# Side-chain swaps in a minibinder against a Thermoprotei cytidyltransferase-like protein

An exposed strand edge beside a helix poses a mixed chemical problem: backbone groups need hydrogen-bond partners, nonpolar side chains need cover, and the surrounding charges must remain solvated or paired. Such a site, on a cytidyltransferase-like domain-containing protein from Thermoprotei, was the target of a 66-residue minibinder. Every structure and every gain, loss or tie described here was estimated by computation, not measured.

Target sequence: MRRGAVRYRRVALGGTFSLLHAGHRHLIRLALSVAREVVVGVTSDEFARKLGKKHPIEPYEVRALRIIRYCLRKARKGQRVIVTPIDDIEGPAGRDPAIEAIIATEETLVNALRVALRRVKRGMRPLDVVVVEPLLGPDGEPLSSTKVWSSLQYSPSYAHKREVPGRDPCSIGSHSKH

Starting binder: MREEFKERILKRLEEFVEEVRREERERGEEGGEYEVYPGPPPSPDYIKYGIKAKKLPPIRVILVPA

Co-folded model of the target and the binder:
Amino acid sequence: MRRGAVRYRRVALGGTFSLLHAGHRHLIRLALSVAREVVVGVTSDEFARKLGKKHPIEPYEVRALRIIRYCLRKARKGQRVIVTPIDDIEGPAGRDPAIEAIIATEETLVNALRVALRRVKRGMRPLDVVVVEPLLGPDGEPLSSTKVWSSLQYSPSYAHKREVPGRDPCSIGSHSKH
Amino acid sequence: MREEFKERILKRLEEFVEEVRREERERGEEGGEYEVYPGPPPSPDYIKYGIKAKKLPPIRVILVPA
Repeated sequence: MRRGAVRYRRVALGGTFSLLHAGHRHLIRLALSVAREVVVGVTSDEFARKLGKKHPIEPYEVRALRIIRYCLRKARKGQRVIVTPIDDIEGPAGRDPAIEAIIATEETLVNALRVALRRVKRGMRPLDVVVVEPLLGPDGEPLSSTKVWSSLQYSPSYAHKREVPGRDPCSIGSHSKH
Repeated sequence: MREEFKERILKRLEEFVEEVRREERERGEEGGEYEVYPGPPPSPDYIKYGIKAKKLPPIRVILVPA
């Protein structure tokens, strides 16, 4: 997609971003391609627990740091990225009138629509809901943290100590990397 | 953009509108007129819809290919 046709000053996206995968990164890249400022709401540990996910959820600090590191690699000169904890479905998009759009997936669409509706009822700046067609995994289905978790549980390296080739057993990957 | 993705999103928008209307009726509110309608003609880069609510500005929904 050519992103230069649609430009926003500030957009938001929200999620748990557990077991970070290419689908999450694709969503972040789209946000970076259409906005000068990107606000990434990451569920706090407390809020994430309430969501009933079927996979492990890393601590907020780990999830947020992975996003920050990715954004540092991908953000263009002059872009700003804010990563902040969220404790409700509204997140920054419900409260920050400077946000012009929320970036969503099929999974987050209804929550995004509720935020947009709430803003309209409050007389706030209209919030566009931008819905991104998912990247598909090898099975022809959208990428997901549940599938990442299932894959890790059956991997010999996850089931045992990860084994790094070479003499440095250390710096590897790590059990929770994604 | 895949046709089944567009069809699923449109269905979800219609379901959302129905759900909001039901919730308003449950609260004893006058059910708002909510409508999903197509935006300007689609382009290769995105499809646009609107959700219209009585007396409220529309919500723009923009579909972006993978």

The binder's first helix lay along the target helix spanning Glu106 to Lys121, and its third strand paired with the target strand around Val129 and Val131. Each design was built from and compared with the reference, the best design so far, which was initially the starting binder.

## 1. Design E23V/I62M

The paired swaps E23V/I62M scored level with the reference. In the binder's helix, Val23 gave up the salt bridge from Glu23 to target Arg114. In its third strand, Met62 lost contact with target Val130 but kept the backbone hydrogen bonds to Val129 and Val131. Binder Arg27 also ceased to crowd the like-charged target Lys121, which may have offset these losses. Neither swap was retained.

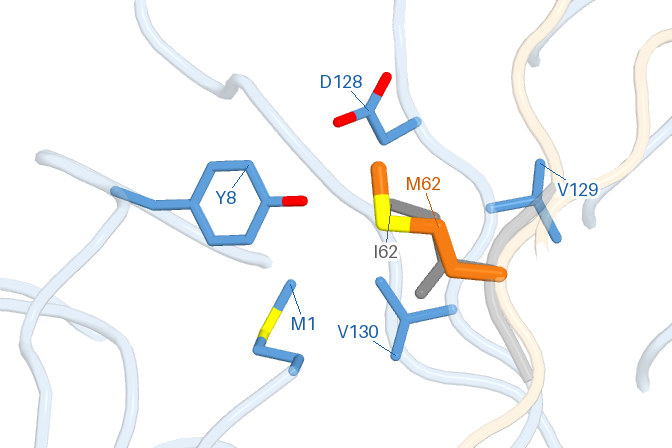
The I62M swap near target Asp128, Val129 and Val130, with the old side chain gray, the new one orange and target residues blue. Only one of the repeated predictions is pictured each time, with dashes for its possible hydrogen bonds; the discussion ignores those that don't recur across predictions.

## 2. Design I59N

I59N was predicted to destabilize the complex and was discarded. Ile59, in the binder's third strand, had rested against target Ala116 and Leu117, whereas asparagine reached only Ala116. Elsewhere, binder Leu63 gained target Val131 and binder Leu13 lost target Leu109. An amide is costly to strip of water, so placing one against this nonpolar patch was a plausible source of the penalty.

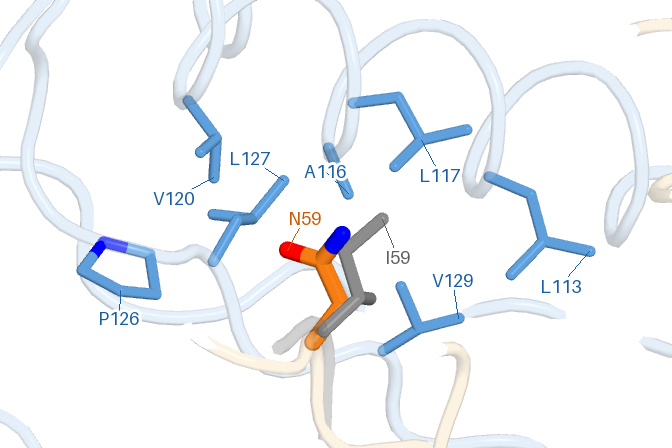
The I59N swap beside target Ala116, Leu117 and Val120.

## 3. Design V64I

V64I was expected neither to help nor to hurt. This third-strand residue kept its backbone hydrogen bonds to target Val131 and Glu133 and its contacts with target Met1 and Leu30. The extra carbon reached target Val130, and binder Tyr46 met target Val6, but the added contact brought no clear advantage.

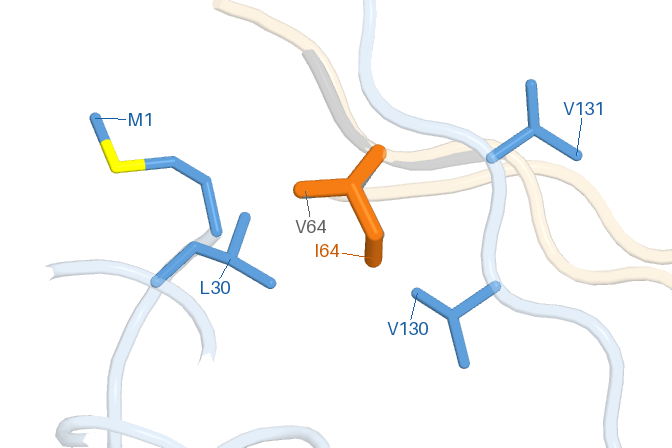
The V64I swap among target Met1, Leu30, Val130 and Val131.

## 4. Design I59V

With I59V, the score was essentially unchanged. Like asparagine, valine touched target Ala116 and lost Leu117, so that loss alone could not explain the earlier penalty. Valine's nonpolar character probably made the difference, although compensation was also possible: binder Tyr34 now covered Leu117, and binder Arg12 and Phe16 reached target Val110.

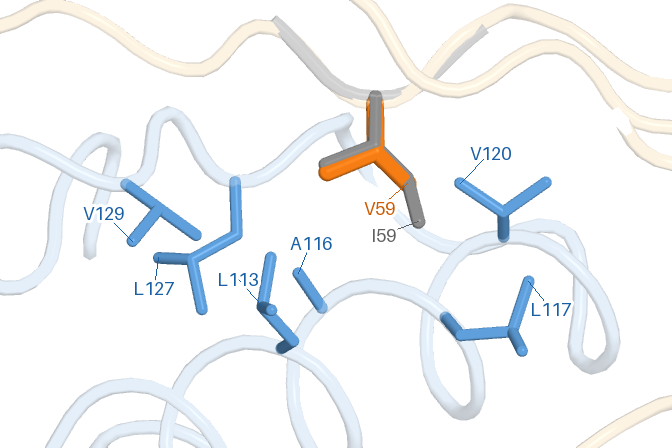
The I59V swap next to target Ala116 and Leu117.

## 5. Design P57K

P57K tied with the reference. Pro57, in a binder loop, had leaned on target Val120, while lysine only grazed Val120 and Pro126. The proline contact therefore seemed to contribute little.

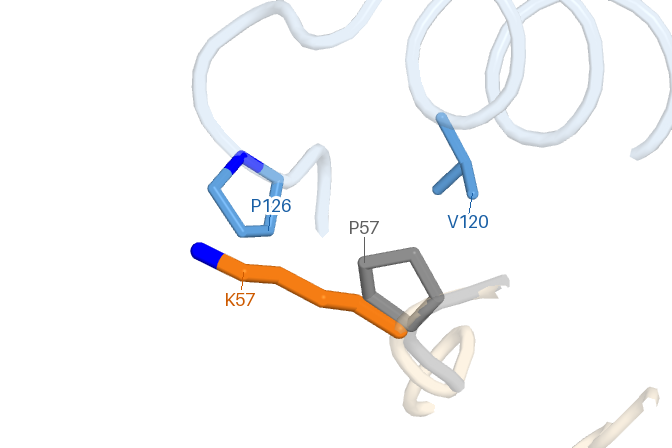
The P57K swap with target Val120 and Pro126.

## 6. Design E23K

The charge reversal E23K was predicted to leave the stability of the complex about the same. It replaced the helix's salt bridge to target Arg114 with a close approach of positive charges, while binder Arg12 gained a salt bridge to target Glu106. That gain may have compensated, or water may have screened the charges at position 23.

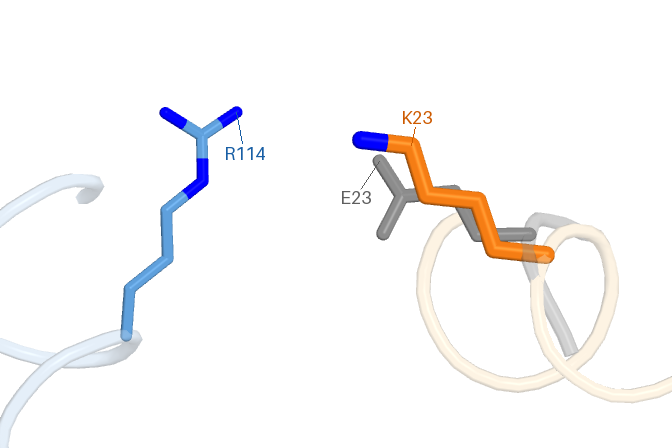
The E23K swap opposite target Arg114.

## 7. Design V61I

V61I was neither superior nor inferior by the score. Val61, in the binder's third strand, had only brushed target Leu113, Val129 and Val131, and the longer isoleucine settled against Leu113. Binder Tyr34 also formed a hydrogen bond to target Lys121, and binder Leu63 met Val131. The contacts did not explain why these additions went unrewarded.

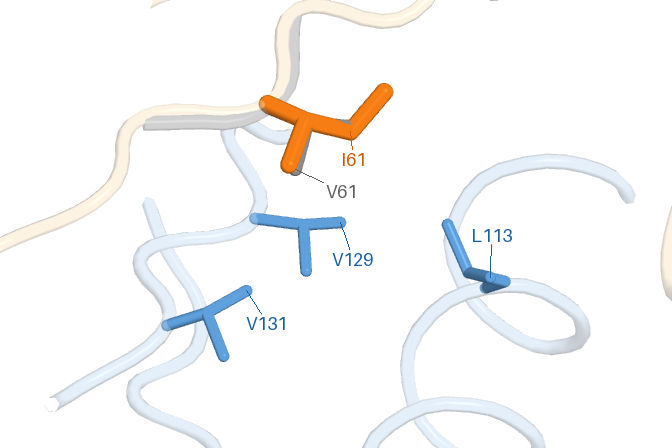
The V61I swap facing target Leu113, Val129 and Val131.

## 8. Design P57E

P57E scored on a par with the reference. Glutamate, like lysine before it, made only glancing contact with target Val120 and Pro126. The similar outcomes for opposite charges suggested that this loop position had no strong electrostatic preference.

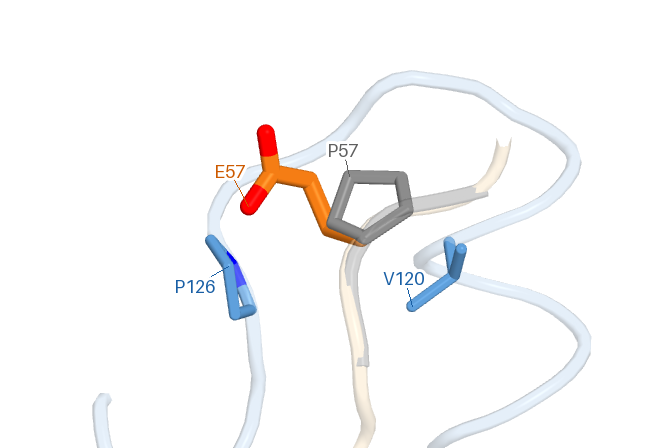
The P57E swap near target Val120 and Pro126.

## 9. Design R12K

R12K had no appreciable predicted effect. Arg12, in the binder's helix, had donated a hydrogen bond to the backbone of target Glu106 and lain against Leu109. Lysine lost the bond but touched both residues, suggesting that a long, flexible side chain could serve without the guanidinium group.

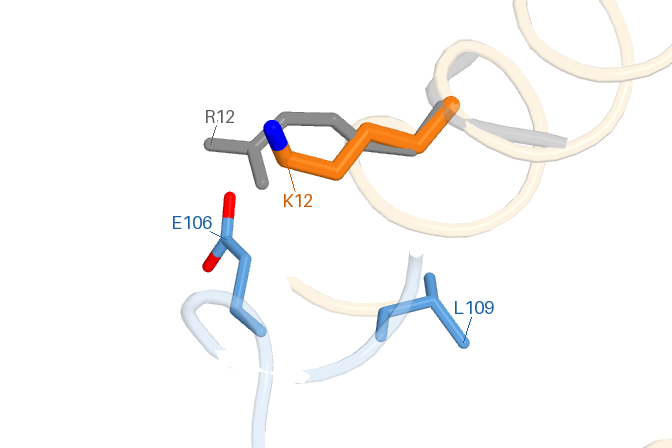
The R12K swap beside target Glu106 and Leu109.

## 10. Design R12L/Y46P

Together, R12L/Y46P left the score about where it was. Leu12 kept contact with target Leu109 without the hydrogen bond to Glu106, although neighboring binder Leu13 lost Leu109. At loop position 46, neither tyrosine nor proline engaged the target consistently. Unless the swaps offset each other, position 12 did not need a charge.

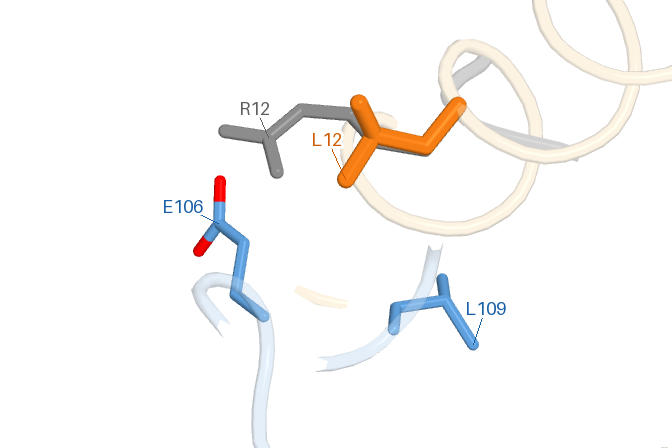
The R12L swap with target Glu106 and Leu109.

## 11. Design F5K

F5K scored far below the reference and was rejected. Near the start of the binder's helix, Phe5 had spread across target Glu106, Val131, Val132, Glu133 and Pro134. Lysine retained only Glu133. Binder Arg2 also lost its salt bridge, backbone hydrogen bond and packing with Glu133, while binder Tyr34 gained a hydrogen bond to target Lys121.

The broad aromatic ring probably both shielded nonpolar surface and held this end of the helix in place. A slender, charged chain apparently could do neither, despite the acidic residues nearby.

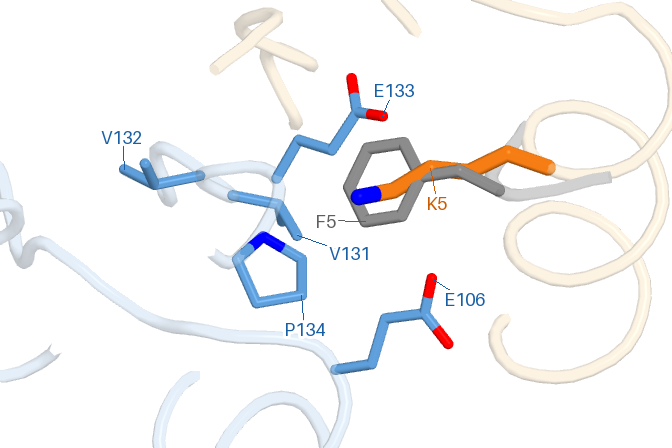
The F5K swap amid target Glu106, Val131, Val132, Glu133 and Pro134.

## 12. Design I51V

I51V was neutral by the score. Ile51, in the binder's second strand, had only skimmed target Leu113, and the shorter valine made no lasting contact. Little interface appeared to be at stake.

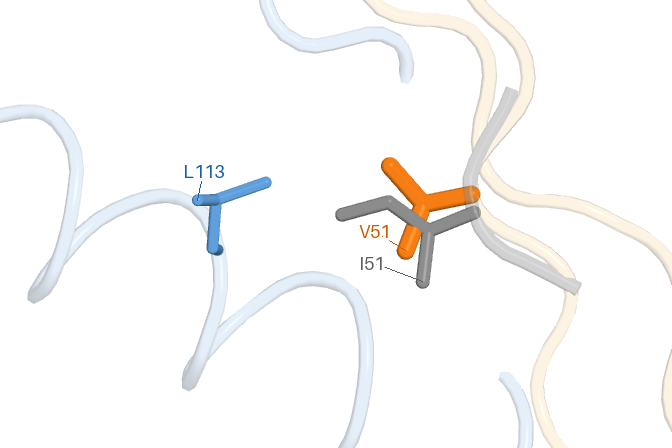
The I51V swap near target Leu113.

## 13. Design R8H/V64Y

R8H/V64Y was expected to perform much like the reference. In the helix, His8 touched target Glu106 but lost arginine's salt bridge to it, and binder Ile9 lost its Glu106 contact. In the third strand, Tyr64 preserved the backbone pairing and the contact with target Leu30, exchanged target Met1 for Val130, and hydrogen-bonded to the backbone of target Gly4. Binder Tyr34 again bonded to target Lys121. Position 64 evidently had room for a ring, although the effects of the swaps could not be separated.

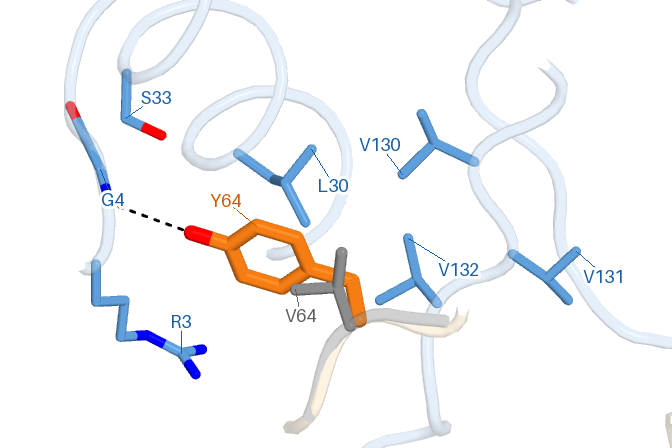
The V64Y swap near target Gly4, Leu30, Val130 and Val131.

## 14. Design V20I

V20I scored about the same as the reference. Both valine and isoleucine at this helix position rested on target Leu117. The smaller side chain presumably already supplied the useful nonpolar contact.

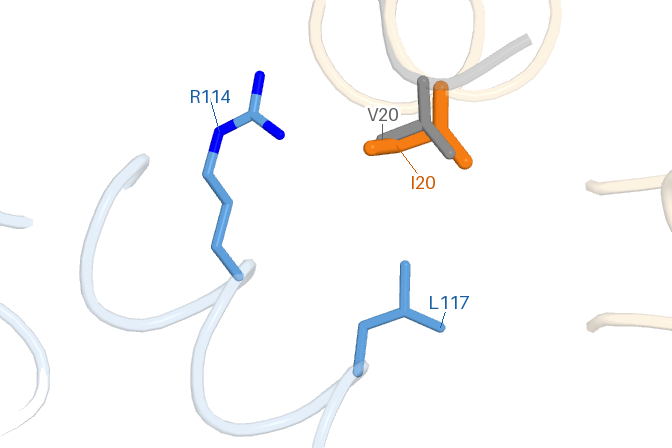
The V20I swap next to target Arg114 and Leu117.

## 15. Design Y46M

Y46M was predicted to stabilize the complex, and this design became the reference. Where the loop's tyrosine had lacked a consistent partner, methionine lay against target Arg2. Binder Pro42 also met target Val6 and binder Arg12 formed a salt bridge with target Glu106, while binder Ile62 lost contact with target Asp128.

Flexible methionine may have fitted the target's N-terminal segment better than a rigid ring. The new salt bridge was a less convincing explanation, since it had also appeared with E23K without a net gain.

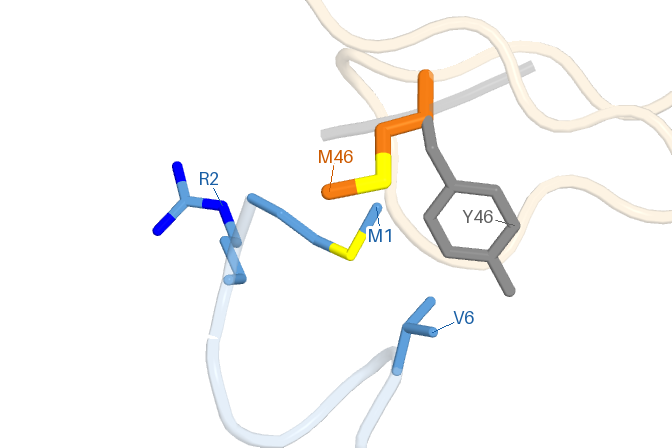
The Y46M swap with target Met1, Arg2 and Val6.

## 16. Design P38E/P57Q

P38E/P57Q scored above the Met46 reference, and both swaps were kept. In that reference, loop residue Pro57 only grazed target Val120, whereas glutamine rested on target Pro126. Position 38, in the binder's first strand, had no persistent target contact as either proline or glutamate.

Neutral glutamine may have suited Pro126 better than the charged residues tried earlier, and removing proline from a strand may have favored the binder's own fold. Neither swap was tested alone, so neither could be given the credit.

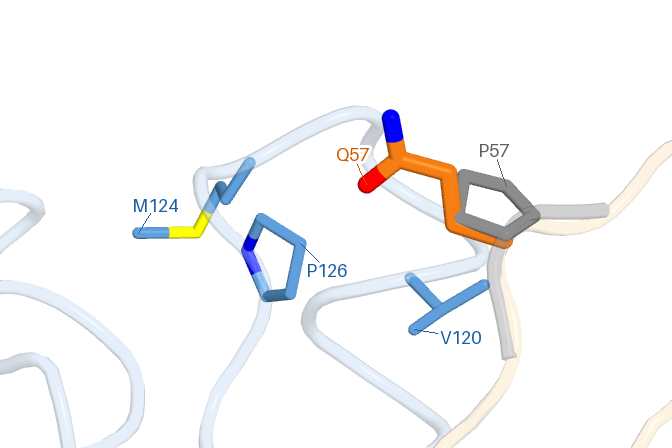
The P57Q swap beside target Val120, Met124 and Pro126.

## The resulting complex

The best design overall carried P38E/Y46M/P57Q and was superior by the score to the starting binder. Its interface was confidently predicted, with binder Met46 now against target Met1.

Final binder: MREEFKERILKRLEEFVEEVRREERERGEEGGEYEVYEGPPPSPDMIKYGIKAKKLQPIRVILVPA

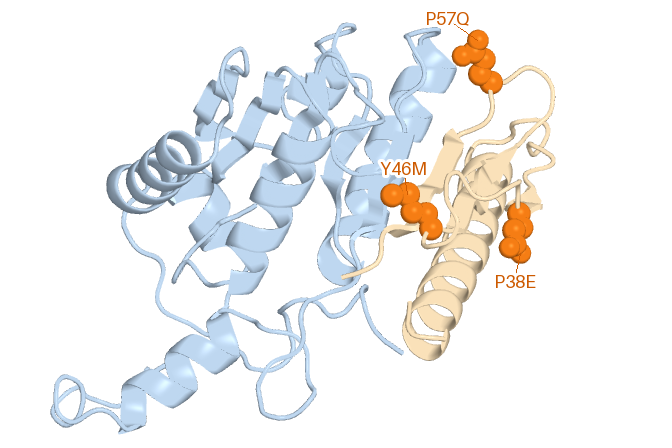
The whole final complex, with the target pale blue, the binder pale orange and the side chains that differ from the start as orange spheres.

## What the predictions favored

The predictions favored a binder that paired its backbone at positions 60, 62 and 64 with target Val129, Val131 and Glu133, while Ile9, Leu13, Phe16 and Val20 covered the target helix along Leu109, Leu113 and Leu117. The clearest side-chain preferences were for aromatic Phe5 against target Val132 to Pro134 and for a nonpolar residue, isoleucine or valine, at position 59 beside target Ala116. Lysine at position 5, above all, and asparagine at position 59 were the choices to avoid.

Toward the margins, the predictions favored methionine at binder position 46 and the combination of Glu38 and Gln57. They tolerated varied chemistry at positions 12 and 23, and gave no clear reward for extra nonpolar bulk at positions 20, 61 or 64.